# Redesigning a Minibinder for a Putative Bacterial Phosphoglycerate Mutase

Target sequence: MSRLIFITHPEVKVDAAIPVTDWALSETGCRRAAGFARSDVVANVTNIWASAERKAQQTADFIAQRAGVPVQTNEHLGENDRSATGFLPPPEFEAAADSFFAQPDVSFRGWETARAAQGRIENAVRGIAAHHGTGDLAIVAHGAVGTLLYCAFKGLPISRAYDQPSQGHYWSAELSDLQPQHHWKPI

Starting binder sequence: SVDELFEFLKFMLTPEEFAEIKEEYEEFKKYYNKNKGKMSEEERKEYEREFEEFMNDFFQRKQPWMAS

Computed backbone of the complex, before any changes:
Amino acid sequence: MSRLIFITHPEVKVDAAIPVTDWALSETGCRRAAGFARSDVVANVTNIWASAERKAQQTADFIAQRAGVPVQTNEHLGENDRSATGFLPPPEFEAAADSFFAQPDVSFRGWETARAAQGRIENAVRGIAAHHGTGDLAIVAHGAVGTLLYCAFKGLPISRAYDQPSQGHYWSAELSDLQPQHHWKPI
Amino acid sequence: SVDELFEFLKFMLTPEEFAEIKEEYEEFKKYYNKNKGKMSEEERKEYEREFEEFMNDFFQRKQPWMAS
């Protein structure tokens, strides 16, 4: 059975001097992505799509080298847009993240809402899947949108309870019905 | 640099989290200053890189959503 494998990037190198979208994978992140690219999970990948963010492109590149196919880019695979606030102190950020999931139709200080992000990622992924041929499809993206997509495909209410426990995870769905077969597993 | 990342984390961690990494930073500086004259340039750069990686990983364990 051909699968959709939704993959989040692993650890990044934090760099206060550049935008978050330009942050690269850390040494730890590169080791995890390279190891995942050699795993049986992605052994049958024939089609790879990633968000435009550098960390997602780098993660996808490891899989692309193994699979012998190019990485295709869709900007609508991007993470939840939090640019309206910039960096927030941890208590404010945790409150924002909780509100984002708990009140999915309400914007926290200009953030993209969870409902809007869910619609965006679902539309992008369904469009990619609809044009996918034979073999497995890899989507490389981000944790918040990945959790929202999981909720949509499983028919679950949006909840932070379904979020990944840390950077660098995946879930798989059958391409025939886009039903996730498991929750977040580490890469 | 190690020092630049340390100052960034002061802003991006809770006081309790920062206190933990501050202890590690102080031990790093103590060891580094004591031993740098006995280390090659390559060894010093590697020690710095390893500590930067430690701090970077620490941050992402405490604040994974902010690094997403």

All structures and binding effects described here are computed, not measured.

## Design 1: M12R + L13I + E53H

Here M12R + L13I + E53H lowers predicted binding, and the model cannot place the binder confidently. In the starting design, binder Met12 rests on target Phe87, Leu13 grazes target Pro90, and Glu53 hydrogen-bonds to target Glu27 and Thr28. Arginine may suit the hydrophobic contact poorly, or histidine may disrupt the hydrogen bonds. The starting design remains the current lead.

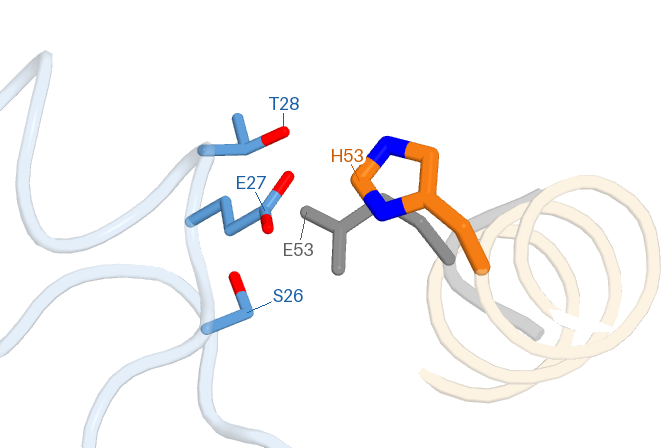
E53H beside target Ser26, Glu27 and Thr28, with the old side chain gray, the new one orange and target residues blue. Only one of the repeated predictions is pictured each time, with dashes for its possible hydrogen bonds; a bond that most other predictions lack is treated as absent in the text.

## Design 2: N56D + Q60V + Q63V

N56D + Q60V + Q63V is a large loss for predicted binding and yields no reliable pose. In the current lead, binder Asn56 and Gln60 hydrogen-bond to the target backbone around Val12, while Gln63 touches target Pro90. Valine has no side-chain hydrogen-bonding group and aspartate lacks asparagine's donor, which may explain the loss. The set is dropped.

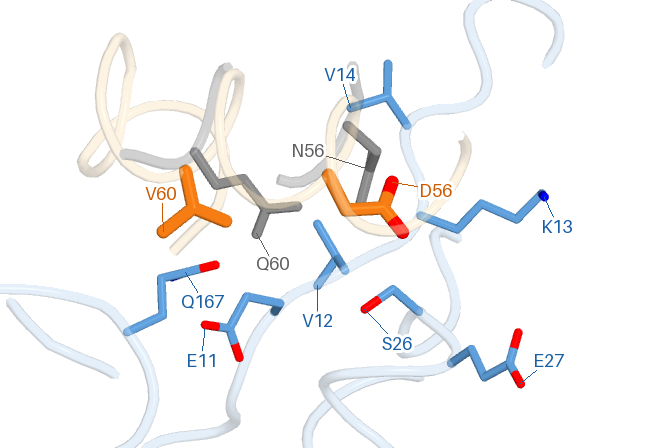
N56D and Q60V near target Glu11, Val12 and Val14.

## Design 3: N56S + D57L

Taken as a pair, N56S + D57L appears to favor binding in the model. Binder Ser56 gives up asparagine's hydrogen bond to target Val12, but keeps the one to the Val14 backbone and packs against that residue. Leu57 trades aspartate's hydrogen bond to target Thr28 for packing against both Glu11 and Thr28. Removing a negative charge near Glu11 may help, although neither change is isolated. This design becomes the current lead.

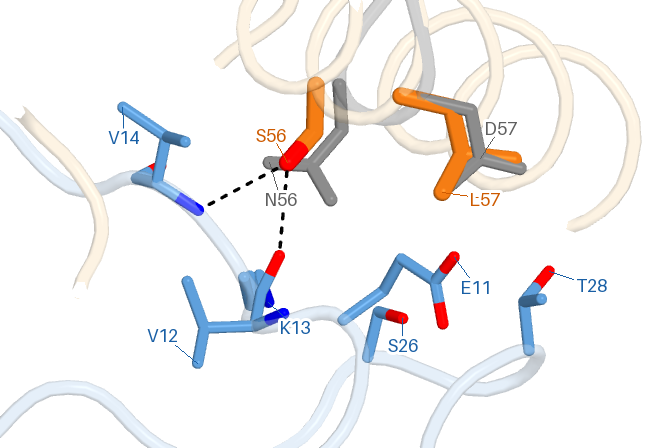
N56S and D57L near target Glu11, Val14 and Thr28.

## Design 4: Q60N

Here Q60N sharply lowers predicted binding, leaving the pose uncertain. Binder Gln60 lies against target Glu11, Val12 and Val14, and hydrogen-bonds to the Val12 backbone and Gln167. Asparagine is one methylene shorter and, in this sequence, may be unable to bridge those partners. Gln60 stays.

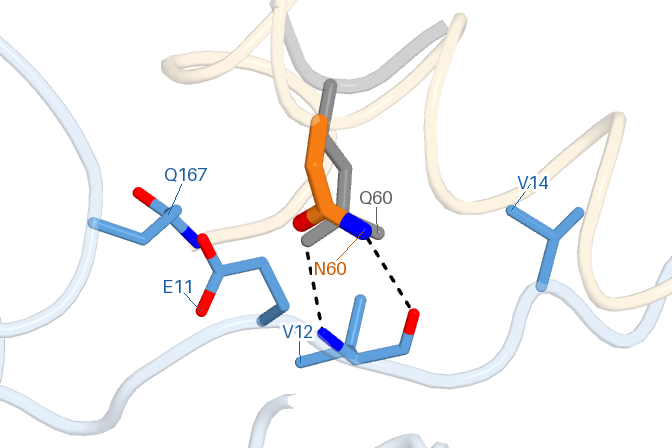
Q60N among target Glu11, Val12, Val14 and Gln167.

## Design 5: Q63M + M66Y

Q63M + M66Y is predicted to be roughly binding-neutral. Binder Gln63 only brushes target Pro90, whereas methionine packs on Pro90 and Phe93. Tyr66 keeps methionine's contact with target Phe93, exchanges Phe87 for Val20 and Trp23, and adds a backbone hydrogen bond to Arg82. The extra contacts bring no clear advantage, so the current lead stands.

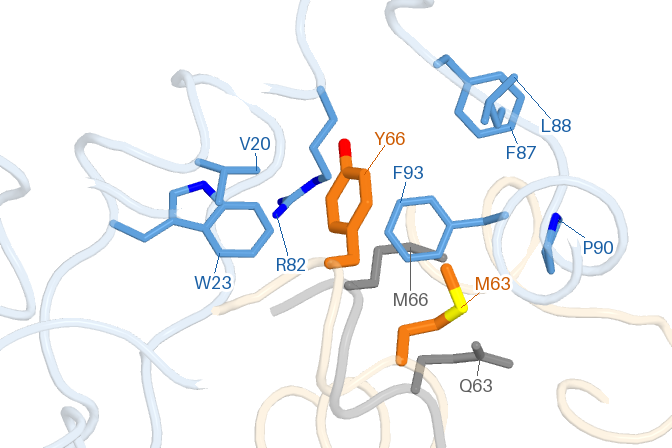
Q63M and M66Y near target Val20, Trp23, Pro90 and Phe93.

## Design 6: F54K + Q60N + A67V

Taken together, F54K + Q60N + A67V appears to favor binding strongly in the model. Binder position 54 makes no lasting target contact before or after. Asn60 retains target Glu11 and the Val12 backbone hydrogen bond, but releases Val14 and Gln167. Where Ala67 only skimmed the surface, valine packs on target Val12 and Gln167, and its backbone hydrogen-bonds to His9 and Lys55. Binder Phe8 and Phe59 also reach target Trp23, and the Pro64 backbone bonds to Gln167.

Q60N alone was unfavorable, so its effect evidently depends on its companions. A better-seated binder tail is a plausible explanation, but no single change can be credited. All three enter the current lead.

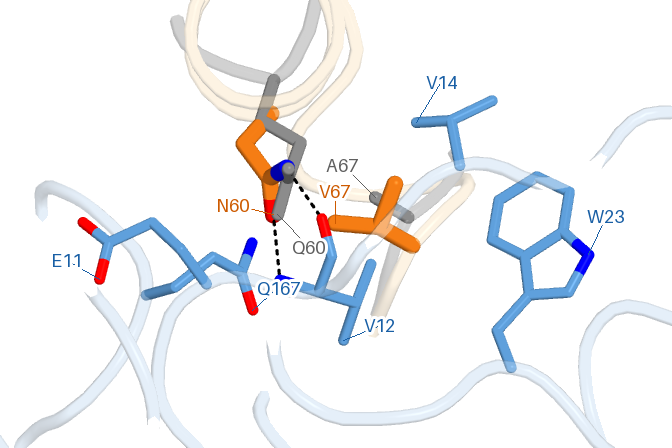
A67V and Q60N near target Glu11, Val12, Trp23 and Gln167.

## Design 7: P64I

Here P64I greatly lowers predicted binding, and no dependable pose emerges. Binder Pro64 hydrogen-bonds to target Gln167 through its backbone. Isoleucine has the same carbonyl, so the likelier loss is proline's ring, which restricts the backbone and may hold the tail in shape. Pro64 is retained.

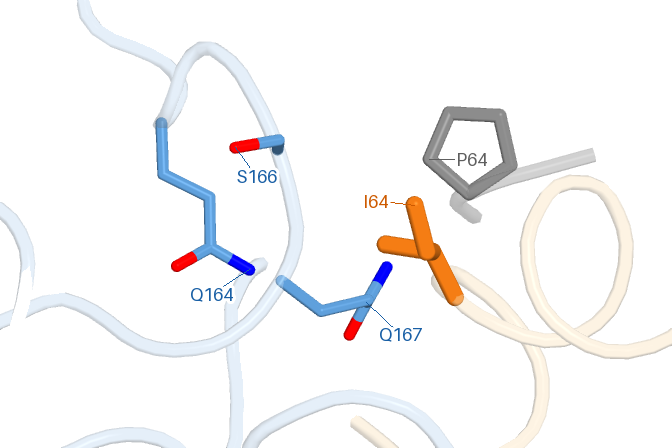
P64I, laid onto the earlier design's pose, near target Gln164, Ser166 and Gln167.

## Design 8: M66Y

M66Y is essentially binding-neutral in the prediction. Binder Tyr66 again keeps target Phe93 and swaps Phe87 for Val20 and Trp23. Binder Phe11 replaces Phe8 against target Phe87, and Trp65 picks up Asn80. The site seems to accept either large, mostly nonpolar side chain, and Met66 stays.

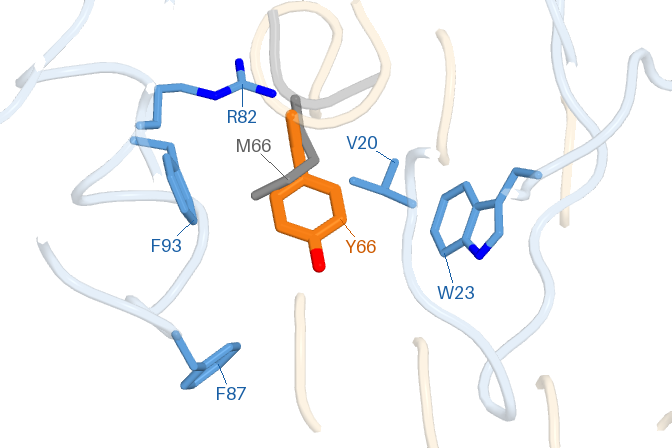
M66Y among target Val20, Trp23, Phe87 and Phe93.

## Design 9: S56D + F59Y + P64Y

Taken as a group, S56D + F59Y + P64Y appears to disfavor modelled binding strongly, with no trustworthy pose. Binder Ser56 and Phe59 both contact target Val14, and Phe59 also meets Trp23. Adding a charge and a hydroxyl there may be costly, but design 7 suggests that losing Pro64 could suffice. None is kept.

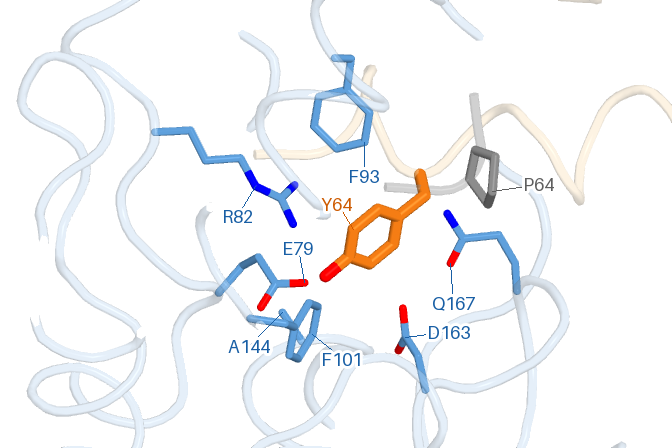
P64Y with target Arg82, Phe93, Asp163 and Gln167.

## Design 10: R49E + F59I + S68E

Here R49E + F59I + S68E lowers predicted binding substantially. Binder Glu49 loses arginine's contact with target Glu27, and Ile59 keeps Val14 but no longer reaches Trp23. Binder Ser68 hydrogen-bonds to target Glu79, whereas glutamate bonds to His9 and places a like charge beside Glu79. Binder Pro64 and Val67 also lose target Gln167. Charge repulsion and reduced packing probably both contribute, and the current lead stands.

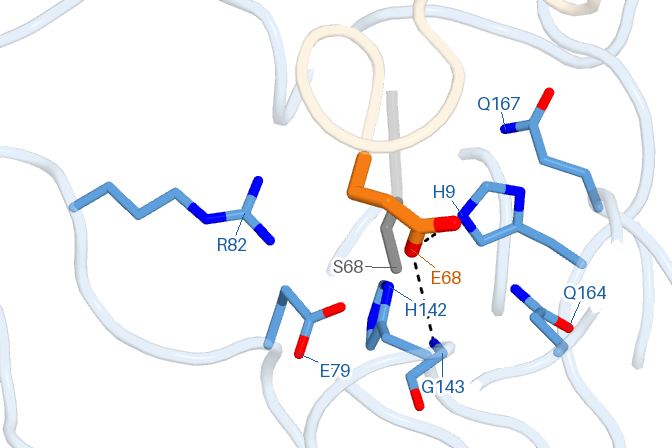
S68E near target His9, Glu79 and Gly143.

## Design 11: L13Y

L13Y is a major loss for predicted binding, and the binder's placement becomes uncertain. Binder Leu13 makes only glancing contact with target Pro90, so its contacts do not explain the result. Tyrosine might disturb the binder's own packing. Leu13 stays.

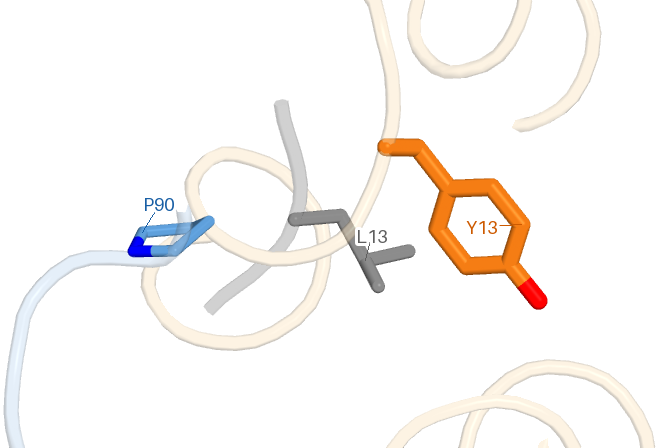
L13Y, laid onto the earlier design's pose, near target Pro90.

## Design 12: E53L

Taken on its own, E53L appears to disfavor binding heavily, with no convincing pose predicted. Binder Glu53 hydrogen-bonds to target Ser26 and Thr28 and to the backbone of Glu27 and Thr28, at the start of a helix. Exposed backbone NH groups in such places suit a carboxylate. Leucine removes the like charge near Glu27, but the lost hydrogen bonds seem to matter more. Glu53 is retained.

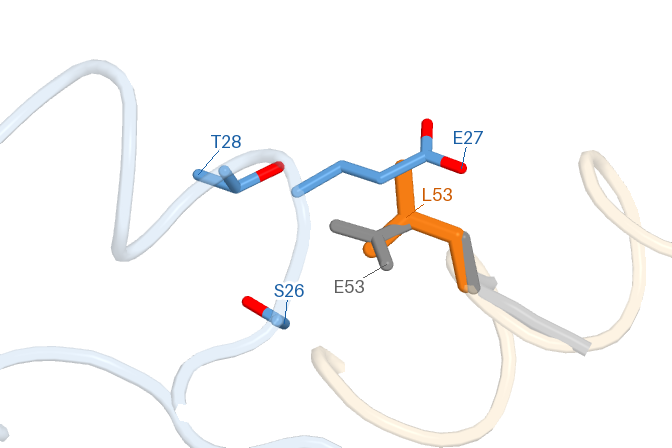
E53L, laid onto the earlier design's pose, beside target Ser26, Glu27 and Thr28.

## Design 13: F8L + P64L

Here F8L + P64L lowers predicted binding severely and leaves the pose unresolved. Binder Phe8, in the first helix, spans target Val14, Ala16, Trp23 and Phe87. Leucine may cover this patch less well, but the simultaneous loss of Pro64 prevents a verdict on position 8. Both changes are discarded.

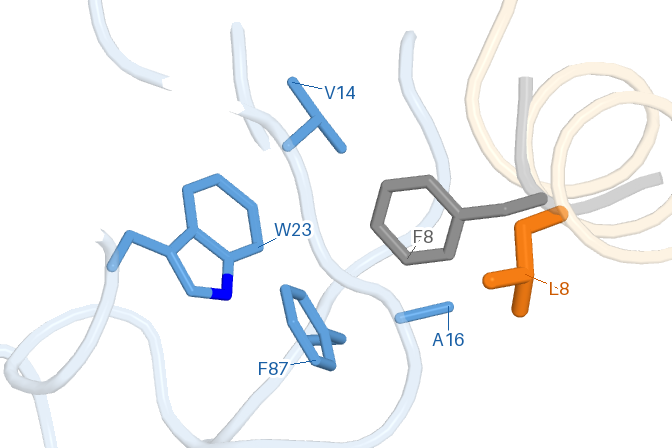
F8L, laid onto the earlier design's pose, near target Val14, Ala16, Trp23 and Phe87.

## Design 14: Q63M

Q63M is a gain for predicted binding. Binder Gln63 sits loosely beside target Pro90 and Phe93, while methionine packs against Phe93 and Glu94. Its flexible, nonpolar chain probably suits the aromatic surface better than an amide does. The same change brought no net gain in design 5, alongside Tyr66 and in an earlier lead, so context seems to matter. Met63 joins the current lead.

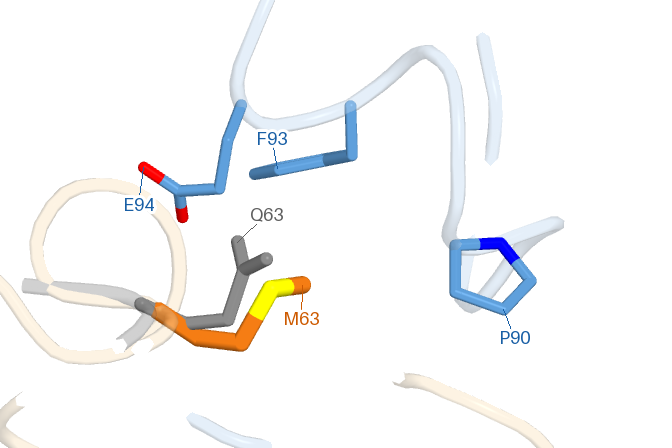
Q63M near target Pro90, Phe93 and Glu94.

## Design 15: M63H + W65Y

Taken together, M63H + W65Y appears to disfavor binding in the model. Binder His63 leaves target Phe93 and Glu94 for Pro90. Binder Trp65 nestles among target Arg82, Phe93, Ala97, Phe100, Phe101 and Trp111. Of these, tyrosine keeps only Phe93 and Ala97, adding Ala144 and a hydrogen bond to Asn80. The smaller ring may underfill the pocket, though His63 could share responsibility. The current lead is unchanged.

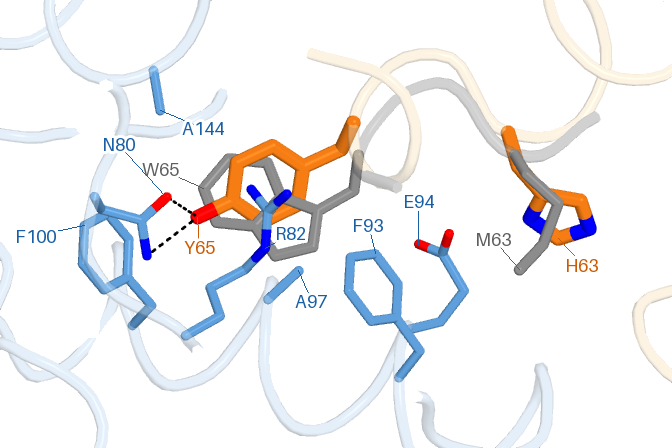
W65Y and M63H near target Asn80, Phe93, Ala97 and Phe100.

## Design 16: F11L + L57F

Here F11L + L57F lowers predicted binding considerably. Binder position 11 touches the target only lightly with either residue. At position 57, phenylalanine loses leucine's packing against target Glu11 and Thr28, suggesting that the rigid ring fits poorly, although F11L may also affect the binder's fold. Neither is kept.

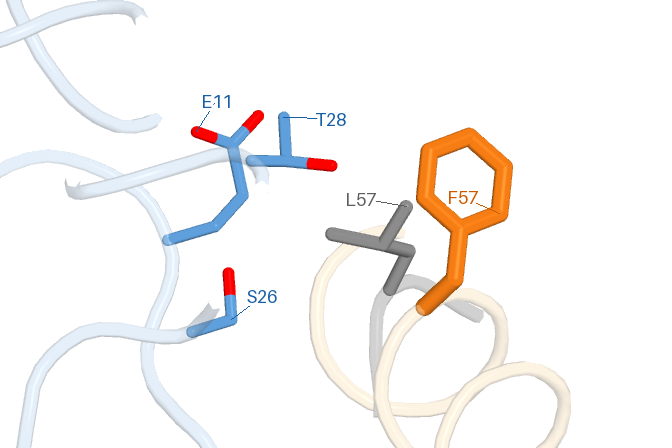
L57F near target Glu11, Ser26 and Thr28.

## Design 17: L5V + R49F + M66N

L5V + R49F + M66N is a steep loss for predicted binding. Binder Val5 still touches target Val14, and Phe49 still lies against target Glu27 but cannot form arginine's salt bridge. Asn66 keeps target Phe93, gains Phe87 and hydrogen-bonds to the Leu88 backbone, while its own backbone bond to Glu94 disappears. Binder Pro64 loses target Gln167, and Trp65 loses Trp111. The missing salt bridge and a shifted tail are plausible causes. The set is dropped.

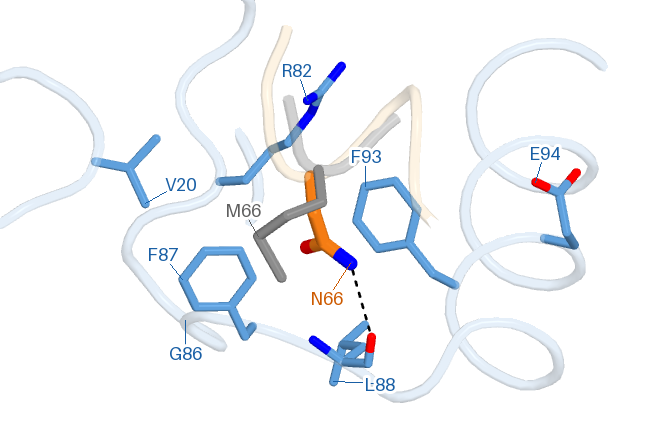
M66N near target Phe87, Leu88, Phe93 and Glu94.

## The resulting binder

Design 14 is the best overall, carrying F54K + N56S + D57L + Q60N + Q63M + A67V. It is predicted to bind far better than the starting design, with a confidently modelled interface.

Final binder sequence: SVDELFEFLKFMLTPEEFAEIKEEYEEFKKYYNKNKGKMSEEERKEYEREFEEKMSLFFNRKMPWMVS

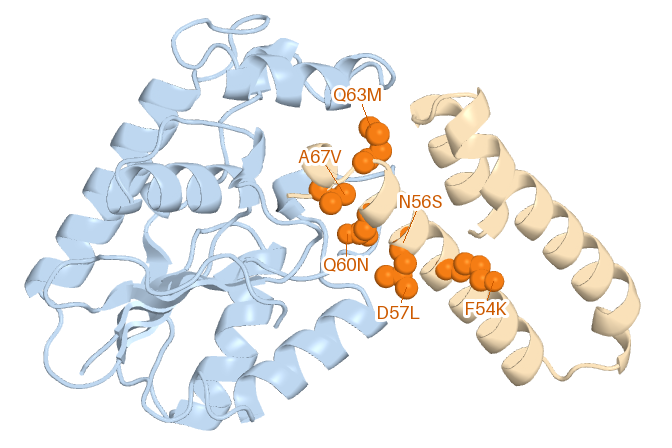
The final complex, with the target pale blue, the binder pale orange and side chains that differ from the start as orange spheres.

## What the predictions favor

In the binder's tail, the predictions favor tryptophan at 65 for the target's aromatic pocket, preceded by a rigid Pro64 and a nonpolar Met63 against target Phe93. Position 66 accepts methionine or tyrosine. Val67 fits against target Val12, Trp23 and Gln167, and a small, uncharged Ser68 hydrogen-bonds to target Glu79 and Arg82.

In the binder's third helix, they favor Glu53 for hydrogen bonds to target Ser26 through Thr28, and a positive Arg49 opposite target Glu27. Small polar residues at 56 and 60 meet the target backbone, with Asn60 favored only alongside Lys54 and Val67. Leu57 packs on target Glu11 and Thr28, while aromatic Phe59 and the first helix's Phe8 cover target Val14 and Trp23.

The clearest changes to avoid are replacing binder Pro64, making position 53 nonpolar and putting tyrosine at 13. Less certainly, because they appear only in combinations, the predictions disfavor acidic residues at 49, 56 and 68, phenylalanine at 57, and smaller side chains at 8, 59 and 65.